Mutating an antibody Fv against an Lrp/AsnC ligand binding domain

The surface this antibody covers runs across helices, a short stretch of strand and neighboring loops, mixing charged side chains with nonpolar ones. It belongs to an Lrp/AsnC ligand binding domain-containing protein from Dactylosporangium darangshiense, of which the sequence may be one domain. All structures and binding effects here are computed, and none is measured.

Target: MTSSPATWAGDVQAVVLVRTVDPGAARLQRLLRRVPGVSAAWYLAGDADLLLLVSCQGLPELRRLITRLRIEGGATATTTHLVLRRLDAGADQAS

Starting Fv: VH: EVQLVESGGGLVQPGGSLRLSCAASGFTFSSYQMTWVRQAPGKGLEWVSYISVSGNFIYYADSVKGRFTISRDNSKNTLYLQMNSLRAEDTAVYYCARVIVTDTTDYFDVWGQGTLVTVSS VL: DIQMTQSPSSLSASVGDRVTITCQASQDINTYLNWYQQKPGKAPKLLIYDASSLQTGVPSRFSGSGSGTDFTFTISSLQPEDIATYYCQQLDFYTYTFGQGTKVEIK

Co-folded model of the target and the binder:
């Protein structure tokens, strides 16, 4: 095995589930337009209202984003899952 | 001793280009995010640009976006700022600084001495 | 964009005086505010981070307080070596905003 460690790169990916009482998630939506590193956001049916896919330079930046979702975005609850690795779901098989 | 030393400043005409360097010593440069801050003569501090450890996250102040390029060479412990399409309002002392990241805020704990860039006809 | 308003722009005080500088943010920034000192002809130096945390090696006569939108920086007993311009600074999604600075002089 010849891989170098992903050394000083503190880059992290996370899935963030968000609840809000704000109608239409309007404050959240306005905030997300300003957040670099949110690559996707979906409205959900069920217990969580949104799912965010986030890339950050590291854990401190992720925690700061979570705080701003609550303070500025109107999130009443957040659940954060760090991505350990991406699974290959066979996207290349459709060729 | 932790040190940052800027170089490459000088006199340049409007529309010209200049490349600043920031040599780091006394710490593990590749473990720290880095920034440039400038100060026009007699004026306050203005943030210019930021680069993450990996180089994958780069941000610019609106005043320099599209004209300046921040980069780093971790093997040479050096931070760079390529400045193109220079304007008179870019005249300033340019500082590089080491970024300390916490759960709450970033701060700049170590600064270089600065290098003067003068943009004048 | 968060605006930082720093007051006063300059002041003169005697050695031993208590000096107070304020910084106001245009919106709630929690405690995400730092204070820097810049002596004439020198690079800035961090004094206080996260509103009130004193950086290593900084004399205890320097202090910071506040949260939300209103922040205060205090020198409890001004010394001759404290002649400098002081700046507050905040972070907004990788945009760093400095106050305009407060020049402190000795009478």
């Amino acid at each position: 095995m010849t891989s170098s460690p992903a050394t000083w790169a503190g880059d992290v990916q996370a899935v963030v589930l968000v609840r809000t009482v704000d109608p239409g998630a309007a404050r959240l939506q306005r905030l997300l337009r300003r957040v670099p590193g949110v690559s996707a956001a979906w409205y959900l049916a069920g217990d969580a209202d949104l799912l965010l896919l986030v890339s950050c330079q590291g854990l401190p930046e992720l925690r700061r984003l979570i705080t701003r979702l609550r303070i500025e975005g109107g999130a009443t609850a957040t659940t954060t899952h760090l991505v350990l690795r991406r699974l290959d779901a066979g996207a290349d098989q459709a060729s | 001793e932790v040190q940052l030393v800027e170089s490459g400043g000088g006199l340049v005409q409007p529309g010209g280009s200049l490349r600043l360097s920031c040599a780091a010593s006394g710490f593990t440069f590749s473990s720290y995010q880095m920034t440039w801050v400038r100060q026009a003569p007699g004026k306050g501090l203005e943030w210019v640009s930021y680069i993450s450890v990996s180089g994958n996250f780069i941000y610019y102040a609106d005043s320099v976006k599209g004209r300046f390029t921040i980069s780093r060479d971790n093997s040479k412990n050096t931070l760079y700022l390529q400045m193109n399409s220079l304007r008179a309002e870019d005249t300033a002392v340019y500082y590089c600084a080491r970024v300390i990241v916490t759960d709450t805020t970033d701060y700049f704990d170590v600064w270089g001495q600065g290098t003067l860039v003068t943009v004048s006809s | 964009d968060i605006q930082m308003t720093q007051s006063p722009s300059s002041l003169s005080a005697s050695v031993g005086d208590r000096v107070t500088i304020t910084c106001q943010a245009s919106q709630d920034i929690n405690t995400y505010l730092n204070w820097y000192q810049q002596k004439p002809g020198k690079a800035p130096k961090l004094l206080i981070y996260d509103a009130s945390s004193l950086q290593t090696g900084v004399p205890s006569r320097f202090s910071g307080s506040g949260s939300g939108t209103d922040f205060t920086f205090t020198i409890s007993s001004l010394q001759p070596e404290d002649i400098a311009t002081y700046y507050c600074q905040q972070l907004d999604f990788y945009t760093y905003t400095f106050g305009q600075g407060t020049k402190v002089e000795i009478k």

Residues are numbered sequentially along each chain, and antibody residues are marked heavy or light. Each step mutates the template, the best design so far, and is compared with it.

Step 1. Heavy tyrosine 59, which rests against target Pro36 from CDR-H2, is changed to leucine. As a result, predicted affinity decreases, and the template stays. The variant cannot be placed reliably on the target. A flat aromatic face probably suits the proline ring better than a shorter, branched side chain does.

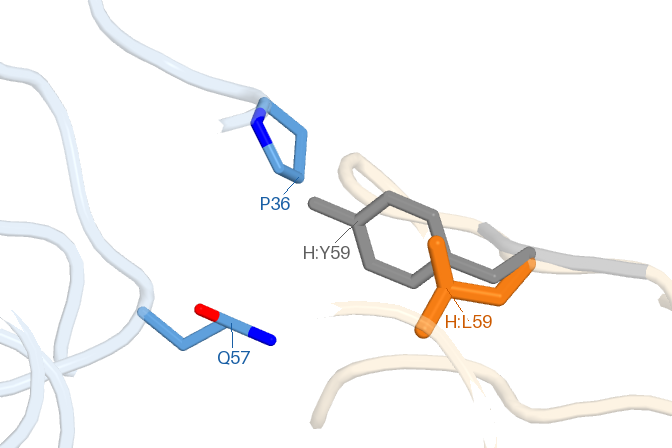
Heavy tyrosine 59 to leucine, overlaid on the template's pose near target Pro36 and Gln57, with the old side chain gray, the new one orange and target residues blue. These views use one predicted model apiece and draw its polar contacts as dashes; a bond that most other predictions lack is treated as absent in the text.

Step 2. Heavy threonine 104 to aspartate is paired with light tyrosine 94 to phenylalanine. The threonine grazes target Arg64, while the tyrosine contacts target Pro36, Gln57 and Glu61 and hydrogen bonds to Gln57. If you make these mutations, predicted binding goes down, so neither is kept. No dependable pose emerges. Losing the tyrosine hydroxyl may matter, but the aspartate could equally be responsible.

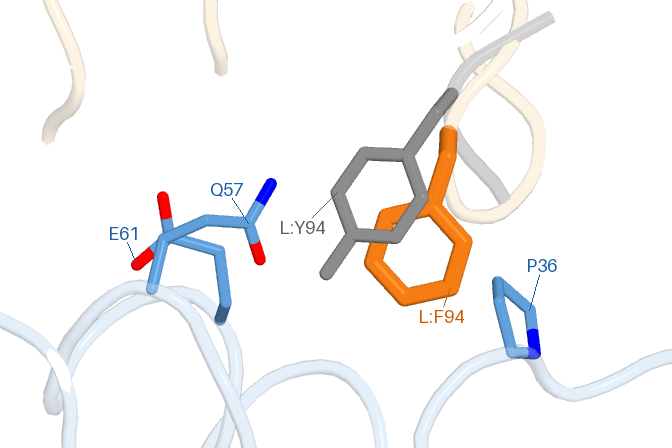
Light tyrosine 94 to phenylalanine, overlaid on the template's pose near target Pro36, Gln57 and Glu61.

Step 3. The mutations are heavy glutamine 33 to arginine and light alanine 51 to serine. The glutamine hydrogen bonds to target Glu61, and the alanine has no steady contact. The predicted effect on affinity is beneficial, and both enter the template. Heavy Arg33 forms a salt bridge with Glu61 and a hydrogen bond to the target's Gln57 backbone, while light Ser51 makes no lasting contact. The backbone of heavy Thr105 also bonds to target Arg64, though heavy Val101 leaves Glu61. Charge pairing is a plausible cause, but neither mutation is tested alone.

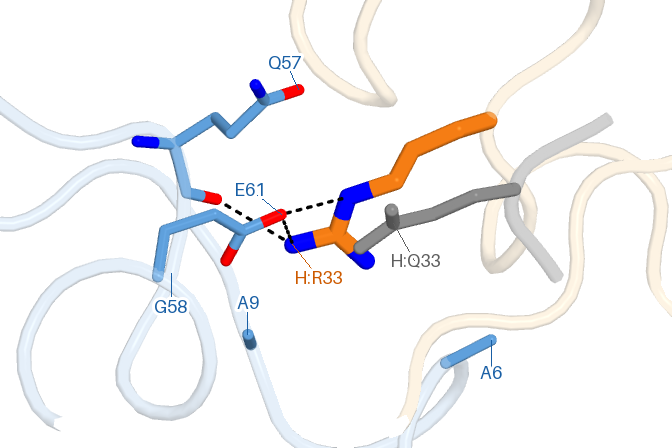
Heavy glutamine 33 to arginine, with target Gln57, Gly58 and Glu61 among the residues drawn.

Step 4. Heavy tyrosine 50, which lies against target Gln57 and hydrogen bonds to it, becomes tryptophan. The variant's predicted engagement with the target fades sharply, and the template is unchanged. Its pose is uncertain. The larger indole lacks the hydroxyl and may crowd the space around Gln57.

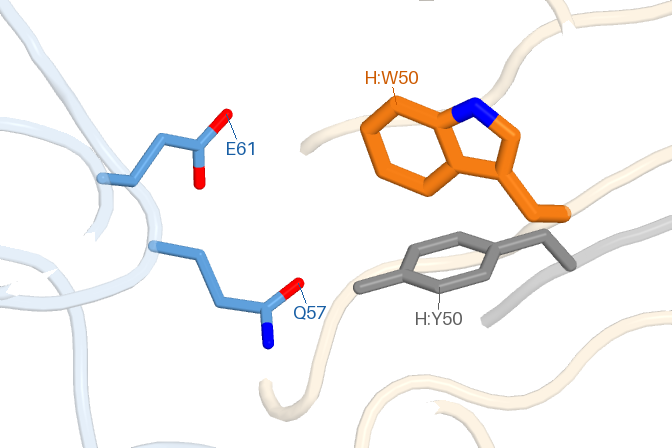
Heavy tyrosine 50 to tryptophan, with target Gln57 and Glu61.

Step 5. Heavy phenylalanine 57 to arginine comes with heavy threonine 104 to serine. The ring covers target Asp11, Ser55, Cys56 and Gln57, and the threonine brushes target Arg64. As a result of the pair, computed affinity decreases, and both are dropped. Heavy Arg57 makes a salt bridge with Asp11 and hydrogen bonds to Ser55, and the heavy Ser104 backbone bonds to Arg64. However, heavy Ser54 loses its bond to Asp11, and heavy Arg33 and Ser52 lose contacts with Gln57. The new polar contacts may come at the expense of established ones.

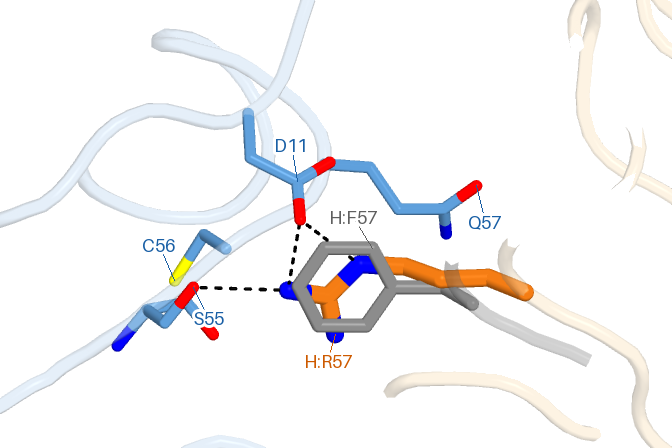
Heavy phenylalanine 57 to arginine, with target Asp11, Ser55, Cys56 and Gln57.

Step 6. Heavy tyrosine 50 to tryptophan is combined with heavy asparagine 56 to histidine. The original residues hydrogen bond to target Gln57 and Asp11, respectively. If you make both changes, modelled binding goes down steeply, and the template stands. The complex has no reliable pose. Tryptophan alone produces a large predicted loss in step 4, so little can be inferred about the histidine.

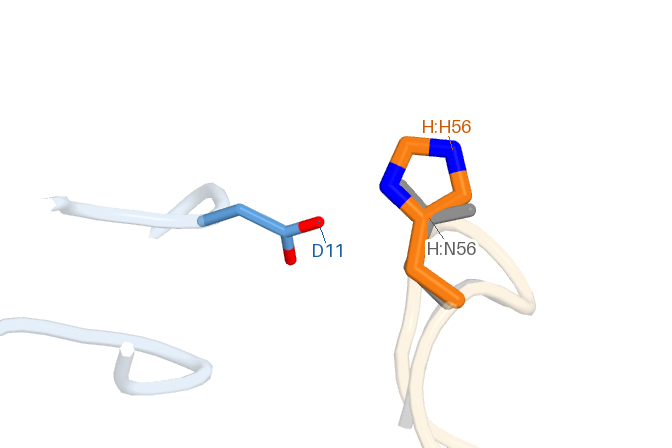
Heavy asparagine 56 to histidine, overlaid on the template's pose near target Asp11.

Step 7. Light leucine 91, in CDR-L3 and only just reaching target Arg64, is changed to aspartate. The expected effect on affinity is beneficial, and this variant becomes the template. Light Asp91 forms a salt bridge with Arg64. Light Tyr32 gains packing and a hydrogen bond with target Glu72, and heavy Val101 returns to target Glu61, while heavy Arg33 loses its bond to the target's Gln57 backbone. A carboxylate likely complements the arginine's positive charge as leucine cannot.

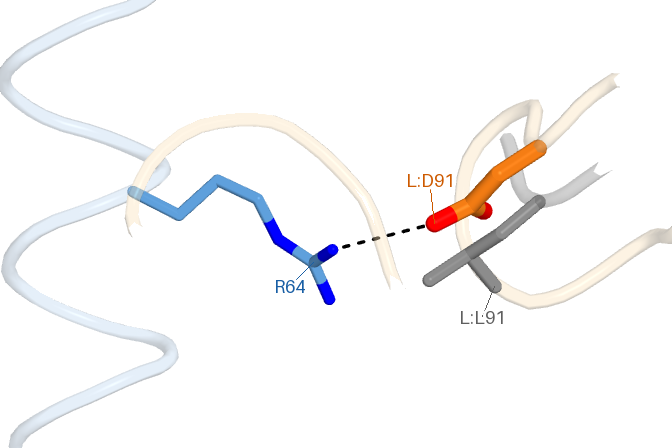
Light leucine 91 to aspartate, with target Arg64.

Step 8. Heavy arginine 33 to histidine is made together with heavy threonine 105 to isoleucine. The arginine pairs with target Glu61, and the threonine now only skims target Arg64. Predicted engagement intensifies, and both mutations are carried forward. Heavy His33 sits against target Gln57 and hydrogen bonds to Glu61. Heavy Ile105 remains marginal to Arg64, and light Tyr32 loses its packing against target Glu72. A compact ring may fit position 33 better than a long cation, although the isoleucine may contribute too.

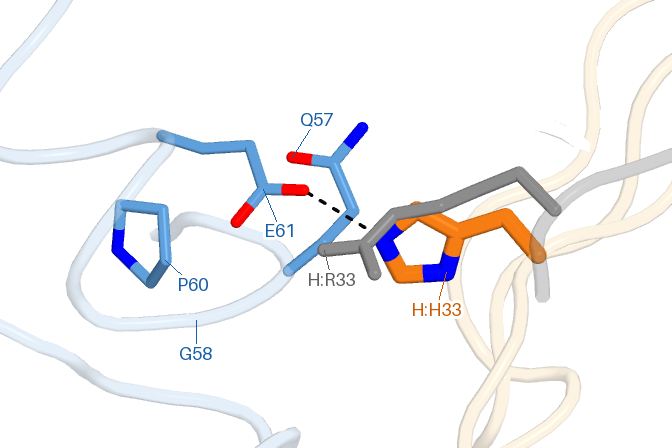
Heavy arginine 33 to histidine, with target Gln57, Gly58, Pro60 and Glu61.

Step 9. Light tyrosine 32, in CDR-L1, becomes arginine. The tyrosine leans on target Arg68 and hydrogen bonds to target Glu72. As a result of the mutation, predicted affinity increases, and the template takes it up. Light Arg32 forms a salt bridge with Glu72, and the heavy Ile105 backbone gains a hydrogen bond to target Arg64. The new charge pair apparently outweighs any repulsion from nearby Arg68.

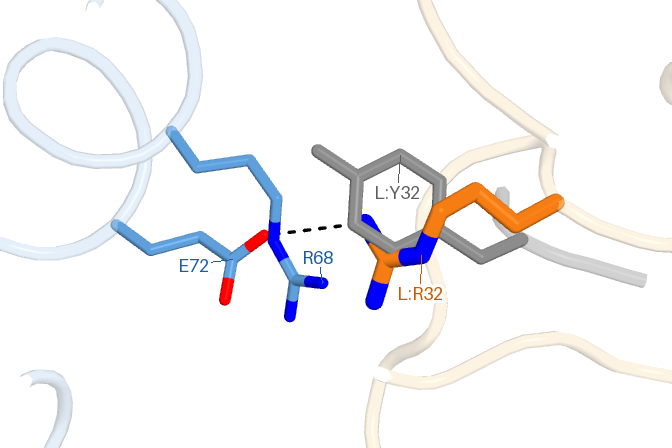
Light tyrosine 32 to arginine, with target Arg68 and Glu72.

Step 10. Heavy phenylalanine 57, spanning target Asp11, Ser55, Cys56 and Gln57, is changed to isoleucine. If you make this mutation, computed binding goes down, so phenylalanine stays. Isoleucine reaches only Cys56 and Gln57. Heavy Tyr50 gains packing against Gln57, but heavy Ile105 loses its bond to target Arg64. Together with step 5, this suggests that the site prefers a broad, flat ring.

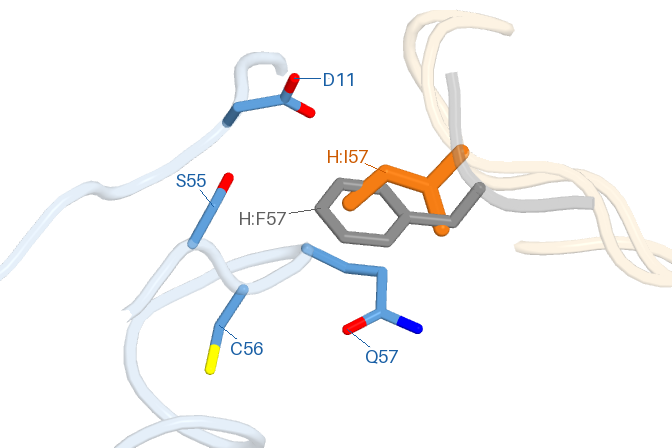
Heavy phenylalanine 57 to isoleucine, with target Asp11, Ser55, Cys56 and Gln57.

Step 11. Heavy histidine 33 to arginine accompanies heavy aspartate 106 to asparagine. The histidine contacts target Gln57 and Glu61, and the aspartate forms a salt bridge with target Arg64. The predicted effect on affinity is detrimental, and neither is retained. Heavy Arg33 regains its salt bridge with Glu61 but gives up the Gln57 packing, which heavy Tyr50 picks up. Heavy Asn106 offers Arg64 only a hydrogen bond. Either the lost ring or the lost negative charge could explain the decline.

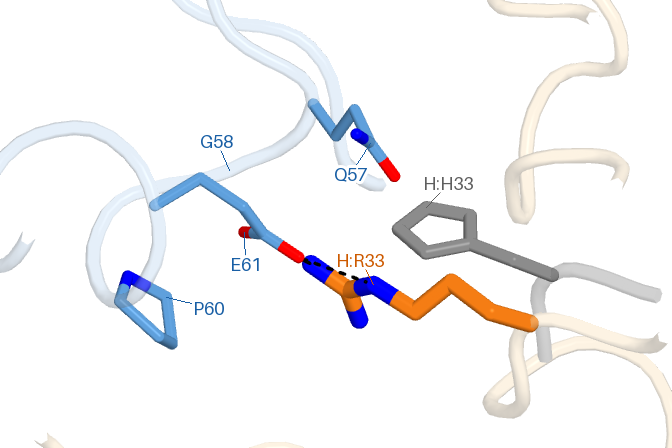
Heavy histidine 33 to arginine, with target Gln57, Gly58, Pro60 and Glu61.

Step 12. Light phenylalanine 93 to serine is paired with light tyrosine 94 to phenylalanine. The phenylalanine nestles among target Leu31, Arg34, Val35, Pro36, Leu65 and Arg68, and the tyrosine lies against target Pro36, Gln57 and Glu61. Modelled engagement fades greatly, and the template is unchanged. No trustworthy pose is found. Serine probably leaves a largely nonpolar patch unfilled, though the missing tyrosine hydroxyl may share the blame.

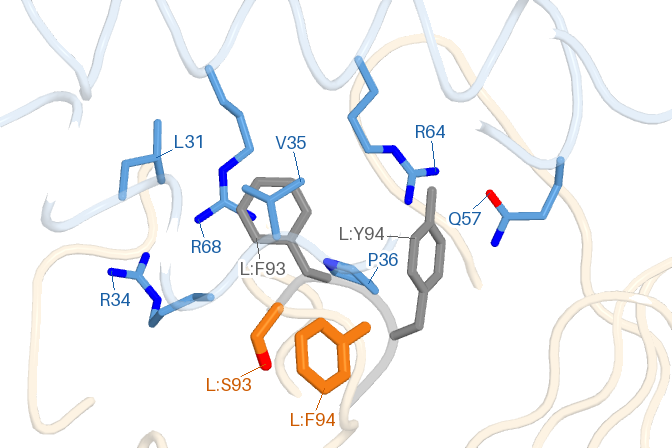
Light phenylalanine 93 to serine and tyrosine 94 to phenylalanine, overlaid on the template's pose near target residues including Leu31, Val35, Pro36 and Gln57.

Step 13. The mutations are heavy histidine 33 to lysine and heavy isoleucine 105 to valine. The histidine engages target Gln57 and Glu61, and the isoleucine backbone bonds to target Arg64. As a result, predicted affinity decreases by a large margin, and both are discarded. Heavy Lys33 hydrogen bonds to Gln57 and forms a salt bridge with Glu61, heavy Tyr50 gains packing against Gln57, and heavy Val105 hardly reaches Arg64. These contacts do not explain so large a loss.

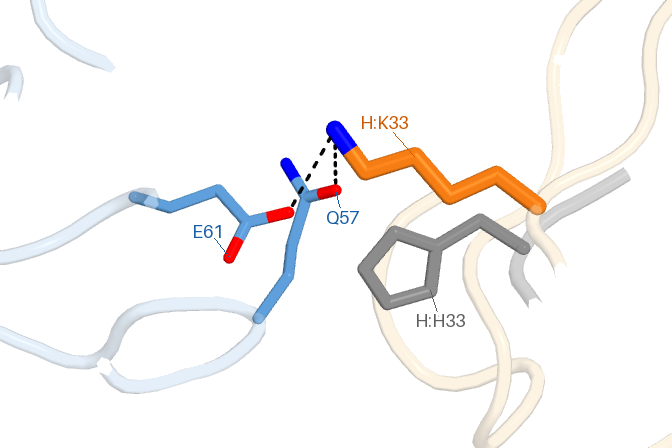
Heavy histidine 33 to lysine, with target Gln57 and Glu61.

Step 14. Heavy serine 54 to arginine comes with light tyrosine 94 to lysine. The serine hydrogen bonds to target Asp11, and the tyrosine covers target Pro36, Gln57 and Glu61. If you make this pair, expected binding goes far down, so the template stays. The pose is unresolved. Both new cations have acidic target residues nearby, but arginine may be too bulky, or lysine may be a poor substitute for the ring.

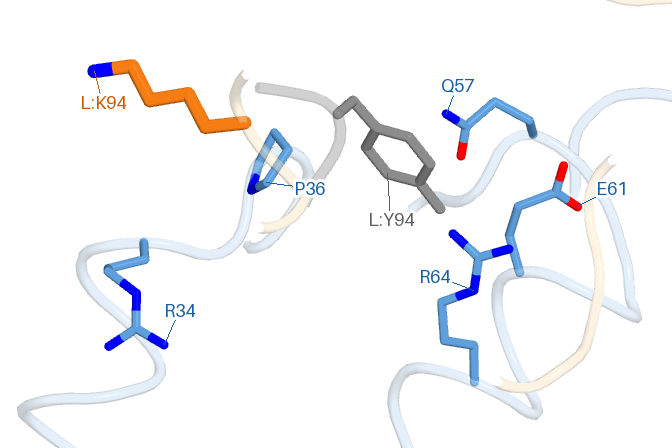
Light tyrosine 94 to lysine, overlaid on the template's pose near target Arg34, Pro36, Gln57, Glu61 and Arg64.

Step 15. Light arginine 32, paired with target Glu72 and close to target Arg68, becomes alanine. The predicted effect on affinity is strongly detrimental, and arginine is kept. Alanine makes no steady contact. Heavy Val101 gains packing against target Pro60 and light Tyr94 a hydrogen bond to target Gln57, evidently without compensating. Reaching Glu72 seems to matter more than relieving the like-charge repulsion.

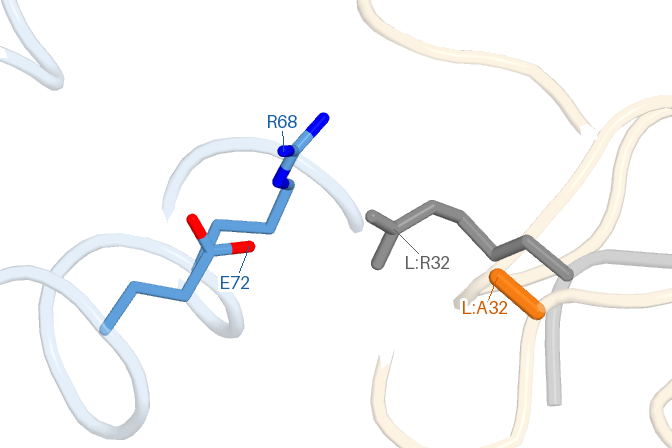
Light arginine 32 to alanine, with target Arg68 and Glu72.

The best design is the template from step 9, which has a confidently modelled interface and is predicted to bind far better than the start. It carries heavy His33 and Ile105 and light Arg32, Ser51 and Asp91.

Final Fv: VH: EVQLVESGGGLVQPGGSLRLSCAASGFTFSSYHMTWVRQAPGKGLEWVSYISVSGNFIYYADSVKGRFTISRDNSKNTLYLQMNSLRAEDTAVYYCARVIVTDTIDYFDVWGQGTLVTVSS VL: DIQMTQSPSSLSASVGDRVTITCQASQDINTRLNWYQQKPGKAPKLLIYDSSSLQTGVPSRFSGSGSGTDFTFTISSLQPEDIATYYCQQDDFYTYTFGQGTKVEIK

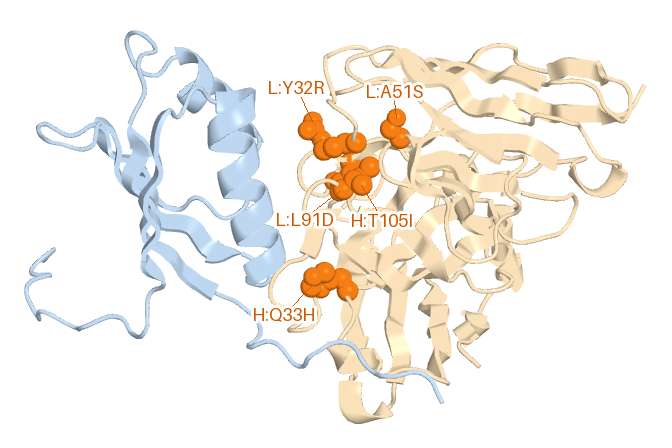
The whole final complex, with the target pale blue, the binder pale orange and side chains that differ from the start as orange spheres.

For this target, the predictions favor matched charges along the helices. Light Asp91 and heavy Asp106 meet target Arg64, and light Arg32 meets target Glu72, with single mutations supporting both light residues. Heavy Asp103 at target Arg63 and light Asp92 at target Arg34 and Arg68 fit the same pattern but are never varied.

Over the strand and loops, the predictions favor aromatic rings: heavy Tyr50 at target Gln57, heavy Phe57 across target Ser55 to Gln57, and heavy Tyr59 at target Pro36. Evidence from paired mutations also supports light Phe93 in the nonpolar patch, light Tyr94 beside it, heavy His33 at target Glu61, and small polar residues at heavy 54 and 56 for target Asp11. The predictions argue against trading these rings for aliphatic or charged side chains, enlarging heavy Tyr50 to tryptophan, or shortening light Arg32 to alanine. A new salt bridge does not by itself ensure better predicted binding, particularly where it replaces a well-placed ring.